The target was an anti-sigma factor antagonist from Chloroflexota.

Target sequence: MNITVAEHVQRTVTIAIKDRFDVVTAPQLKAEVERLLDEGVVDFVIDLAATPFMDSAGMAVLVTLLRRCRMKGGNVKLVWPQAEPVQRTLTLTRFDQVFEILGR

Starting nanobody, numbered sequentially along the chain: QVQLVESGGGLVQPGGSLRLSCVASGFSRFPPLFVEYGWFRQAPGKEREGLSRIPPDFDDETSYSDSVKGRFTISRDNAKNTVYLQMNSLKPEDTAVYYCARLELRRKRGSEFDYWGQGTQVTVSS

Here is the predicted structure of the unmutated complex.
Amino acid sequence: MNITVAEHVQRTVTIAIKDRFDVVTAPQLKAEVERLLDEGVVDFVIDLAATPFMDSAGMAVLVTLLRRCRMKGGNVKLVWPQAEPVQRTLTLTRFDQVFEILGR
Amino acid sequence: QVQLVESGGGLVQPGGSLRLSCVASGFSRFPPLFVEYGWFRQAPGKEREGLSRIPPDFDDETSYSDSVKGRFTISRDNAKNTVYLQMNSLKPEDTAVYYCARLELRRKRGSEFDYWGQGTQVTVSS
């Protein structure tokens, strides 16, 4: 029997943000996603379901991640936040039109 | 629709400098937060070459091709809807038509630029 078997593995990393996602906390996520990008991860799910607050620093990390993933042929998906202020921020800034949204 | 118009091209001697500008006009539903710009060039008989990309304002990851790194600087002024290319230490090999491009980050996949300018000629010769 003449066959060849090859295994292809694709990583998708899910990161849940369960604290404020703001200027104080965003640098930690930025460092983690940069490390994962360097490892070759190009598909992310950022879970905002339990995120109580997000400001422009948090938004910057998400946009930067999306851009870098798409340049490498990957994508970033967001799990829709339960907190109304975060929902409103995402809608007013058009994140819901730019990112693929899960759990809405 | 968004239109891009380049300016600042011309004839310059080797070692000289030029500053290209690209003004974006028209309607866009995407704030600068989701807008990336790039500069490209195409010399006669050659394929179009990507030179530099500048992400949205709060992203500090500008990029340059090896052929222009250290000599060219991209910048943007969102208040004027303008992107710039400062070109220093120009060489005859930099002779080309220079194009500005705009990418609006969208729900759909892909990273191809959405809008292109008509181009401006840069000629470097003694």

All structures and binding outcomes here were computed predictions, not laboratory measurements.

The first variant, Leu33→Asp + Phe58→Met, was predicted to be deleterious relative to the starting nanobody. In the binder, Leu33 of CDR1 had rested against target Val63 and Phe95, and Phe58 of CDR2 against target Ala60. The variant could not be placed reliably, so its contacts were unknown. A charge beside hydrophobic residues may have been costly, but the two mutations were not separated.

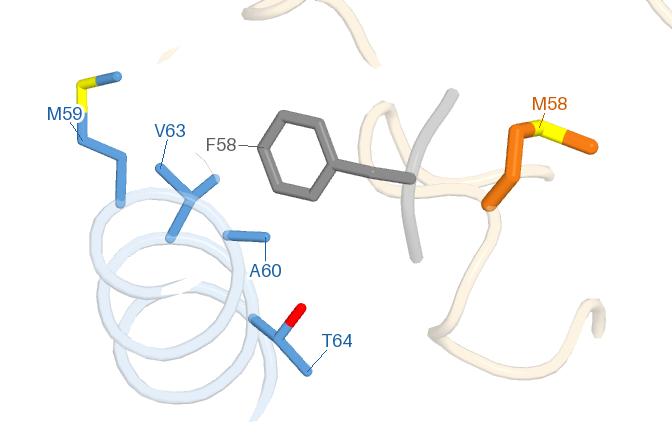
Phe58→Met overlaid on the earlier pose, with the old side chain gray, the new one orange, and target Met59, Ala60, Val63 and Thr64 blue. Only one of the repeated predictions is pictured each time, with dashes for its possible hydrogen bonds; the text goes by what most predictions agree on, which may be fewer bonds.

Leu105→Gly, in CDR3, was expected to give a weaker binder. The leucine had only grazed target Val63, Arg70 and Val98, yet no dependable binding mode emerged without it. Glycine removes the side chain and frees the backbone, which may have cost the loop its shape. The starting design remained the running best.

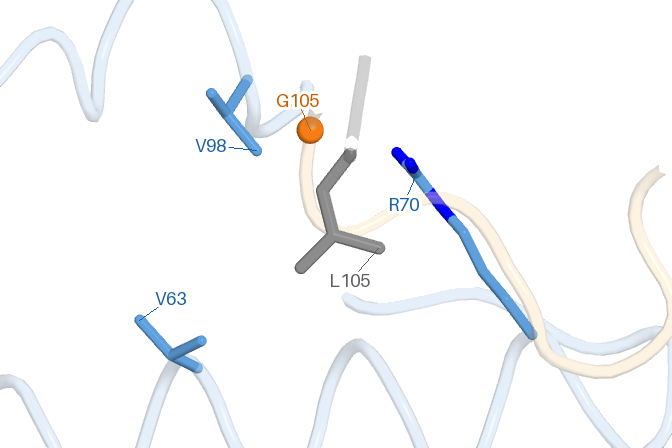
Leu105→Gly overlaid on the earlier pose, beside target Val63, Arg70 and Val98.

With Arg29→Asn, in CDR1, the modelled interface improved. The arginine had formed a backbone hydrogen bond to target Arg94 while holding its own positive charge close to that residue. Asparagine kept the bond and presumably relieved the repulsion. Elsewhere, binder Arg107 and Lys108 gained hydrogen bonds to target Phe99 and Arg70, respectively, while binder Glu61 lost its salt bridge to target Arg67. This variant became the running best.

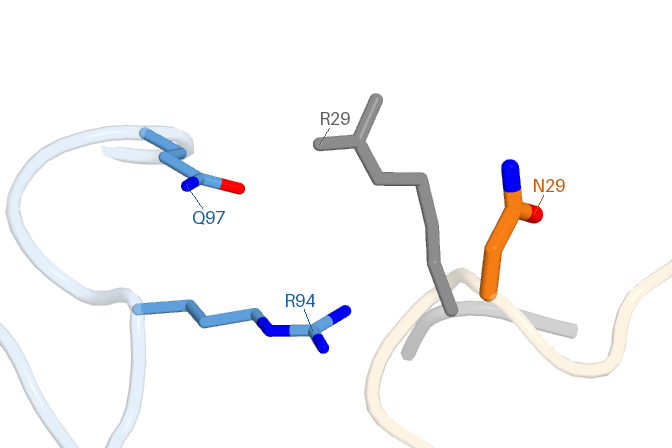
Arg29→Asn with target Arg94 and Gln97.

The predicted effect of Arg106→Glu, in CDR3, was negative, and it was not kept. The arginine had made a backbone hydrogen bond to target Arg70, whereas the variant had no trustworthy placement. An acid might seem suited to a neighbouring arginine, and a backbone bond needs no particular side chain, so the contacts did not explain this result.

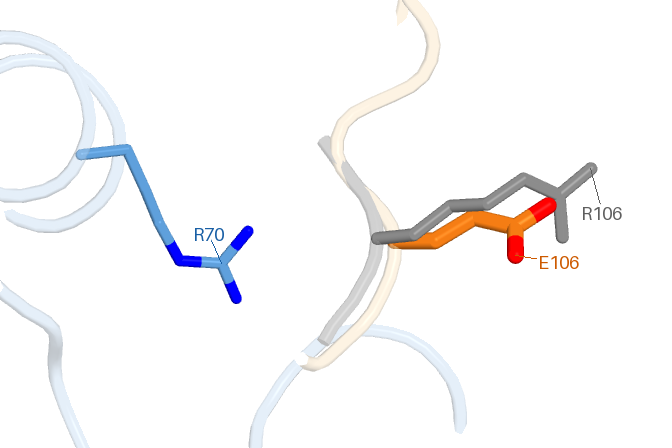
Arg106→Glu with target Arg70.

Pro55→Ala, in CDR2, was predicted to be neutral. Alanine lay against target Arg67 as proline had, suggesting that either small nonpolar residue could serve. Some packing elsewhere, against target Val63 and Phe99, disappeared without evident cost. The running best kept its proline.

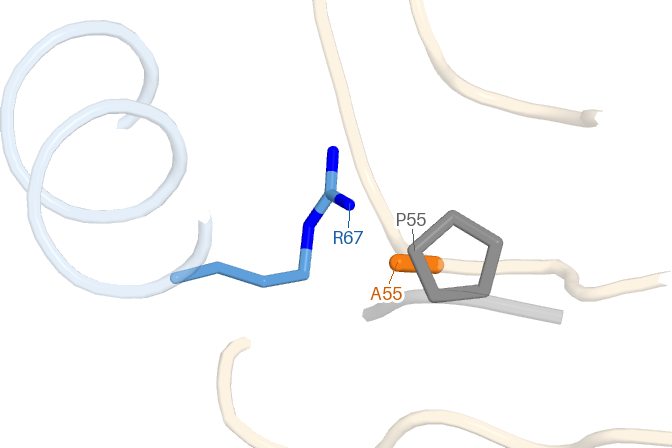
Pro55→Ala with target Arg67.

Arg109→Gly, in CDR3, was predicted to stabilize the complex. The arginine had formed a salt bridge with target Asp43 and touched Asn75; glycine instead made a backbone hydrogen bond to target Arg70. Among other shifts, binder Arg107 gained a backbone bond to target Arg70 and lost its bond to Phe99, and binder Glu61 again paired with target Arg67. A flexible, uncharged residue may have let the loop settle against this basic surface. The mutation was carried forward.

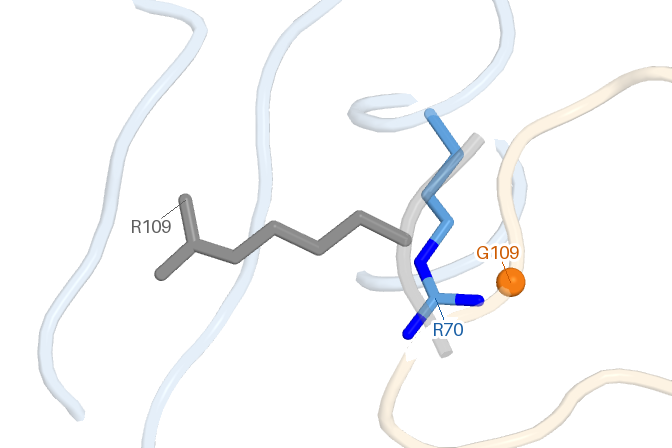
Arg109→Gly beside target Arg70, with the old binder overlaid on the new pose.

Phe58→Tyr + Lys108→Gly was expected to make a stronger binder and became the running best. Where phenylalanine had contacted target Ala60, tyrosine covered Met59, Ala60 and Val63. In CDR3, Lys108 had lacked a lasting contact, and glycine just brushed target Arg70. Binder Glu36 also gained a salt bridge to target Arg67. Broader aromatic packing, reduced positive charge or both could have been responsible.

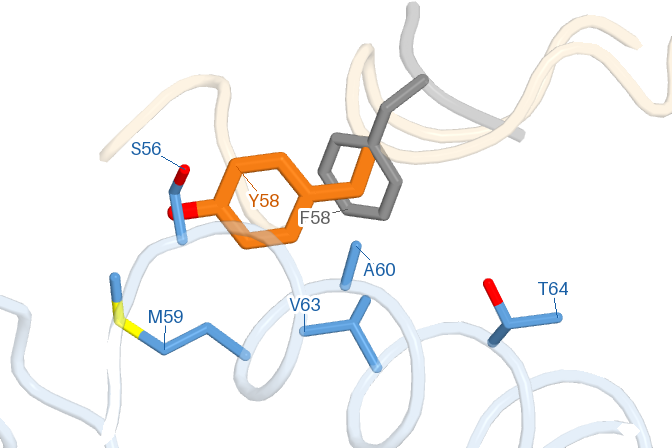
Phe58→Tyr among target Ser56, Met59, Ala60, Val63 and Thr64.

Glu36→Asp + Ser111→Tyr was predicted to be beneficial. In CDR1, the shorter aspartate preserved the salt bridge to target Arg67 and also packed against it. In CDR3, tyrosine gave up serine's hydrogen bond to the backbone of target Arg70 but still lay against Arg70 and Met71, whose long side chains can suit an aromatic ring. Target Arg67 gained a hydrogen bond from binder Tyr58 and lost its salt bridge with binder Glu61. Neither mutation could be credited alone, and both entered the running best.

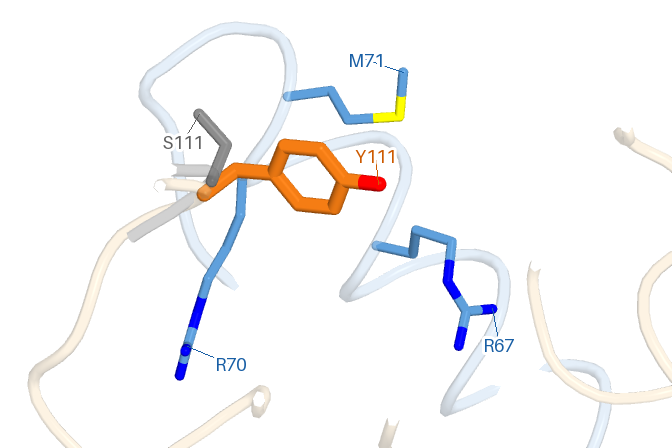
Ser111→Tyr with target Arg67, Arg70 and Met71.

With Gly110→Trp, in CDR3, the modelled interface deteriorated, so glycine stayed. It had lightly touched target Arg70, while tryptophan found no stable partner. The loop may have needed glycine's small size or backbone freedom, although the contacts alone did not establish this.

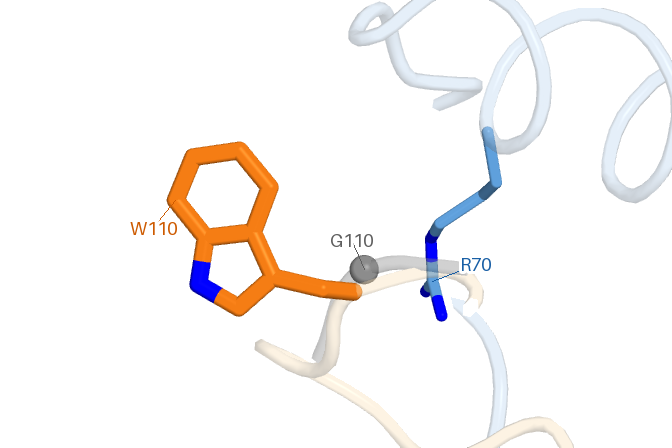
Gly110→Trp with target Arg70.

Pro31→Gln + Leu105→Trp was predicted to destabilize the complex greatly and was discarded. In CDR1, glutamine contacted target Arg94 as proline had. Tryptophan extended leucine's contact with target Arg67 to Val63 and Val98, and binder Glu61 regained its salt bridge to target Arg67. However, that arginine lost its packing with binder Asp36 and its hydrogen bond with Tyr58, and binder Arg53 left target Met71. The bulky ring may have displaced its neighbours, though losing proline's rigidity could also have mattered.

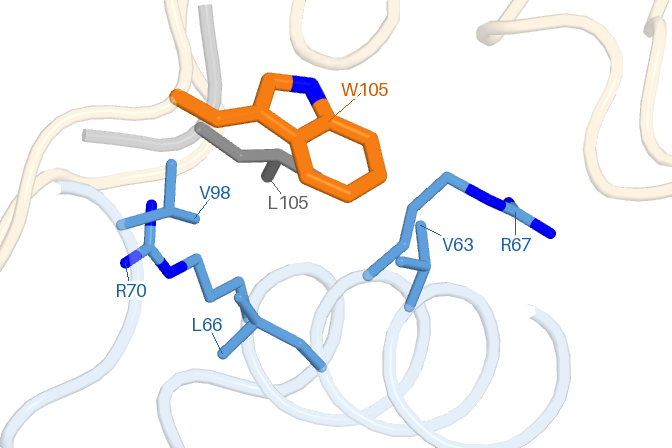
Leu105→Trp among target Val63, Leu66, Arg67, Arg70 and Val98.

Asp36→Ser + Leu105→Asp had a strongly negative predicted effect, and neither mutation was kept. Both original residues had packed against target Arg67, with the aspartate also supplying a salt bridge. The variant's position on the target was uncertain. Apparently, an acid at binder position 105 could not make up for removing both the existing acid and the leucine.

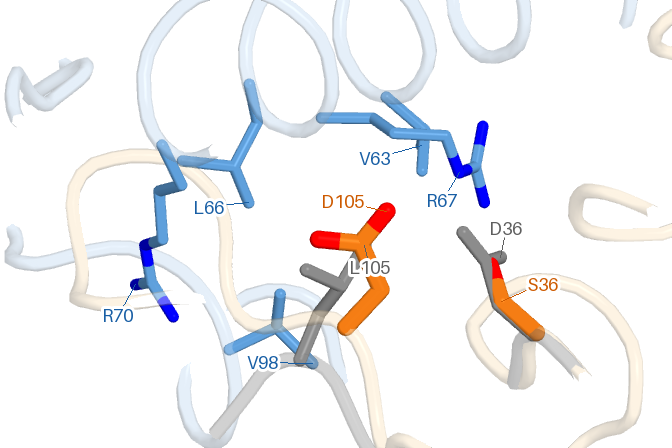
Asp36→Ser + Leu105→Asp overlaid on the earlier pose, near target Val63, Leu66, Arg67, Arg70 and Val98.

Leu33→Gly was predicted to be deleterious. Leucine had made only glancing contact with target Val63, Arg67 and Phe95. Glycine still skimmed Val63 and Arg67, but binder Tyr58 lost its hydrogen bond to target Arg67. The leucine, which was retained, may therefore have helped position its neighbours.

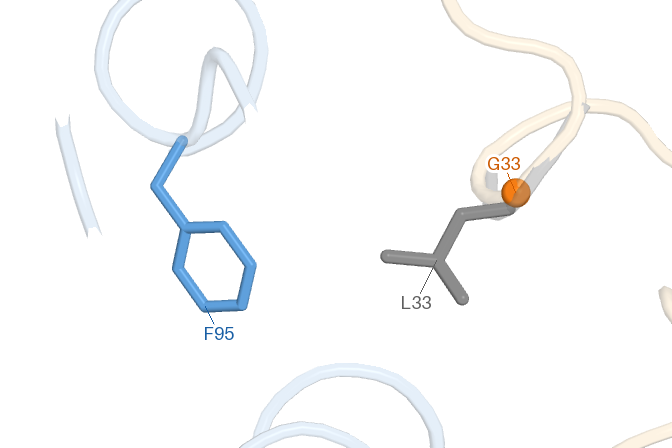
Leu33→Gly with target Phe95.

Arg53→Ser + Tyr111→Asp was expected to yield a much weaker binder and was dropped. Arg53, in CDR2, had packed against target Met71 despite the nearby positive charge of target Arg67; serine made no persistent contact. Aspartate scarcely reached target Arg70 and Met71, which tyrosine had covered, and the hydrogen bond from binder Tyr58 was lost. The combined loss of packing probably outweighed any better match of charges.

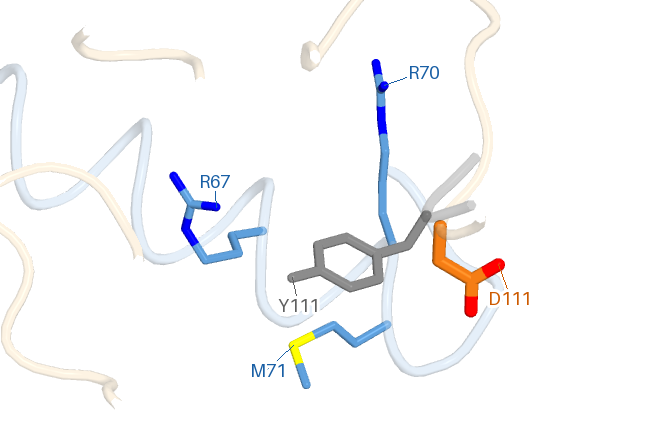
Tyr111→Asp with target Arg67, Arg70 and Met71.

For Gly108→Glu, the predicted effect was neutral. Glycine's faint contact with target Arg70 disappeared, and glutamate formed no steady interaction. An acid without a partner seemed to add nothing, and the running best was unchanged.

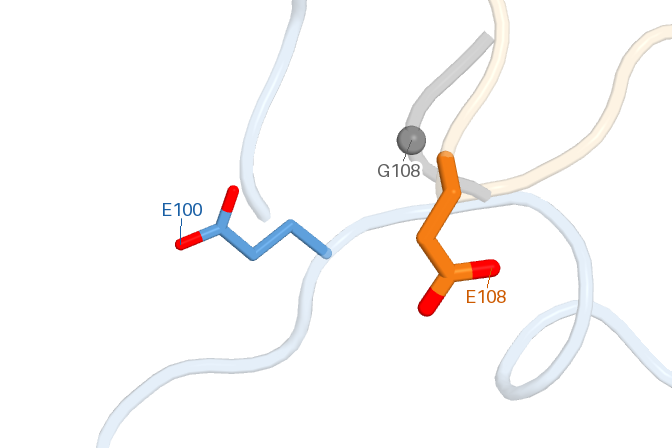
Gly108→Glu with target Glu100.

Gly108→Leu was predicted to destabilize the complex and was not adopted. Like glutamate, leucine lost the light touch on target Arg70 and found no replacement, so contacts did not explain their different outcomes. Perhaps this position tolerated a polar side chain better than an unburied hydrophobic one.

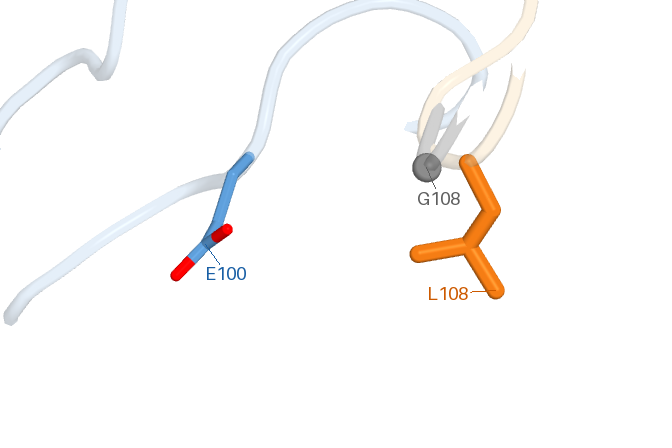
Gly108→Leu with target Glu100.

With Leu33→Pro + Pro55→Gly, the modelled interface deteriorated sharply, and the running best stood. Binder position 33 exchanged its marginal contacts for packing against target Arg94, while position 55 nearly lost contact with target Arg67. The hydrogen bond from binder Tyr58 also vanished. Both mutations altered backbone freedom, so either could have distorted its loop.

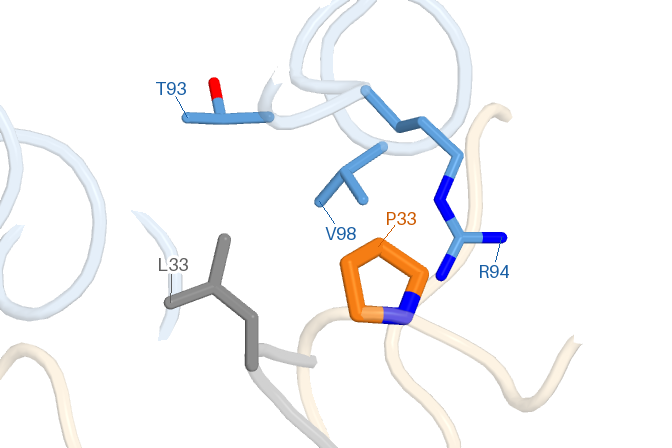
Leu33→Pro near target Thr93, Arg94 and Val98, with the old binder overlaid on the new pose.

The best design overall carried Arg29→Asn + Glu36→Asp + Phe58→Tyr + Lys108→Gly + Arg109→Gly + Ser111→Tyr. Its interface was modelled with confidence, and it was expected to be a far stronger binder than the starting nanobody.

Final sequence: QVQLVESGGGLVQPGGSLRLSCVASGFSNFPPLFVDYGWFRQAPGKEREGLSRIPPDYDDETSYSDSVKGRFTISRDNAKNTVYLQMNSLKPEDTAVYYCARLELRRGGGYEFDYWGQGTQVTVSS

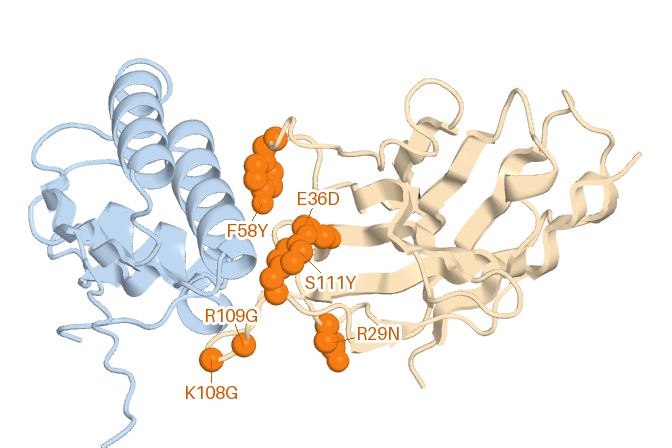
The final complex, with the target pale blue, the binder pale orange and the side chains that differ from the start as orange spheres.

The predictions favored a binder that surrounded target Arg67 with acids at positions 36 and 59, a hydrogen-bonding tyrosine at 58, a small nonpolar residue at 55 and leucine at 105. Aromatic rings suited the nonpolar surfaces: binder Phe34 against target Val63, Phe95 and Val98, Tyr58 against target Ala60 and Val63, and Tyr111 against target Arg70 and Met71. Binder Glu61 paired with target Arg68. Hydrogen bonds involving the backbone linked binder Asn29 to target Arg94, binder Arg106 and Gly109 to target Arg70, and binder Arg107 to the target stretch from Asp96 to Val98.

Against this arginine-rich surface, the predictions favored uncharged residues at binder positions 29 and 109 and a glycine-rich CDR3, but also retention of Arg106 and of Arg53 together with Tyr111. They disfavored large hydrophobic residues at 108 and 110, trimming Leu33 or Leu105 to glycine, and combinations that disturbed the packing around target Arg67.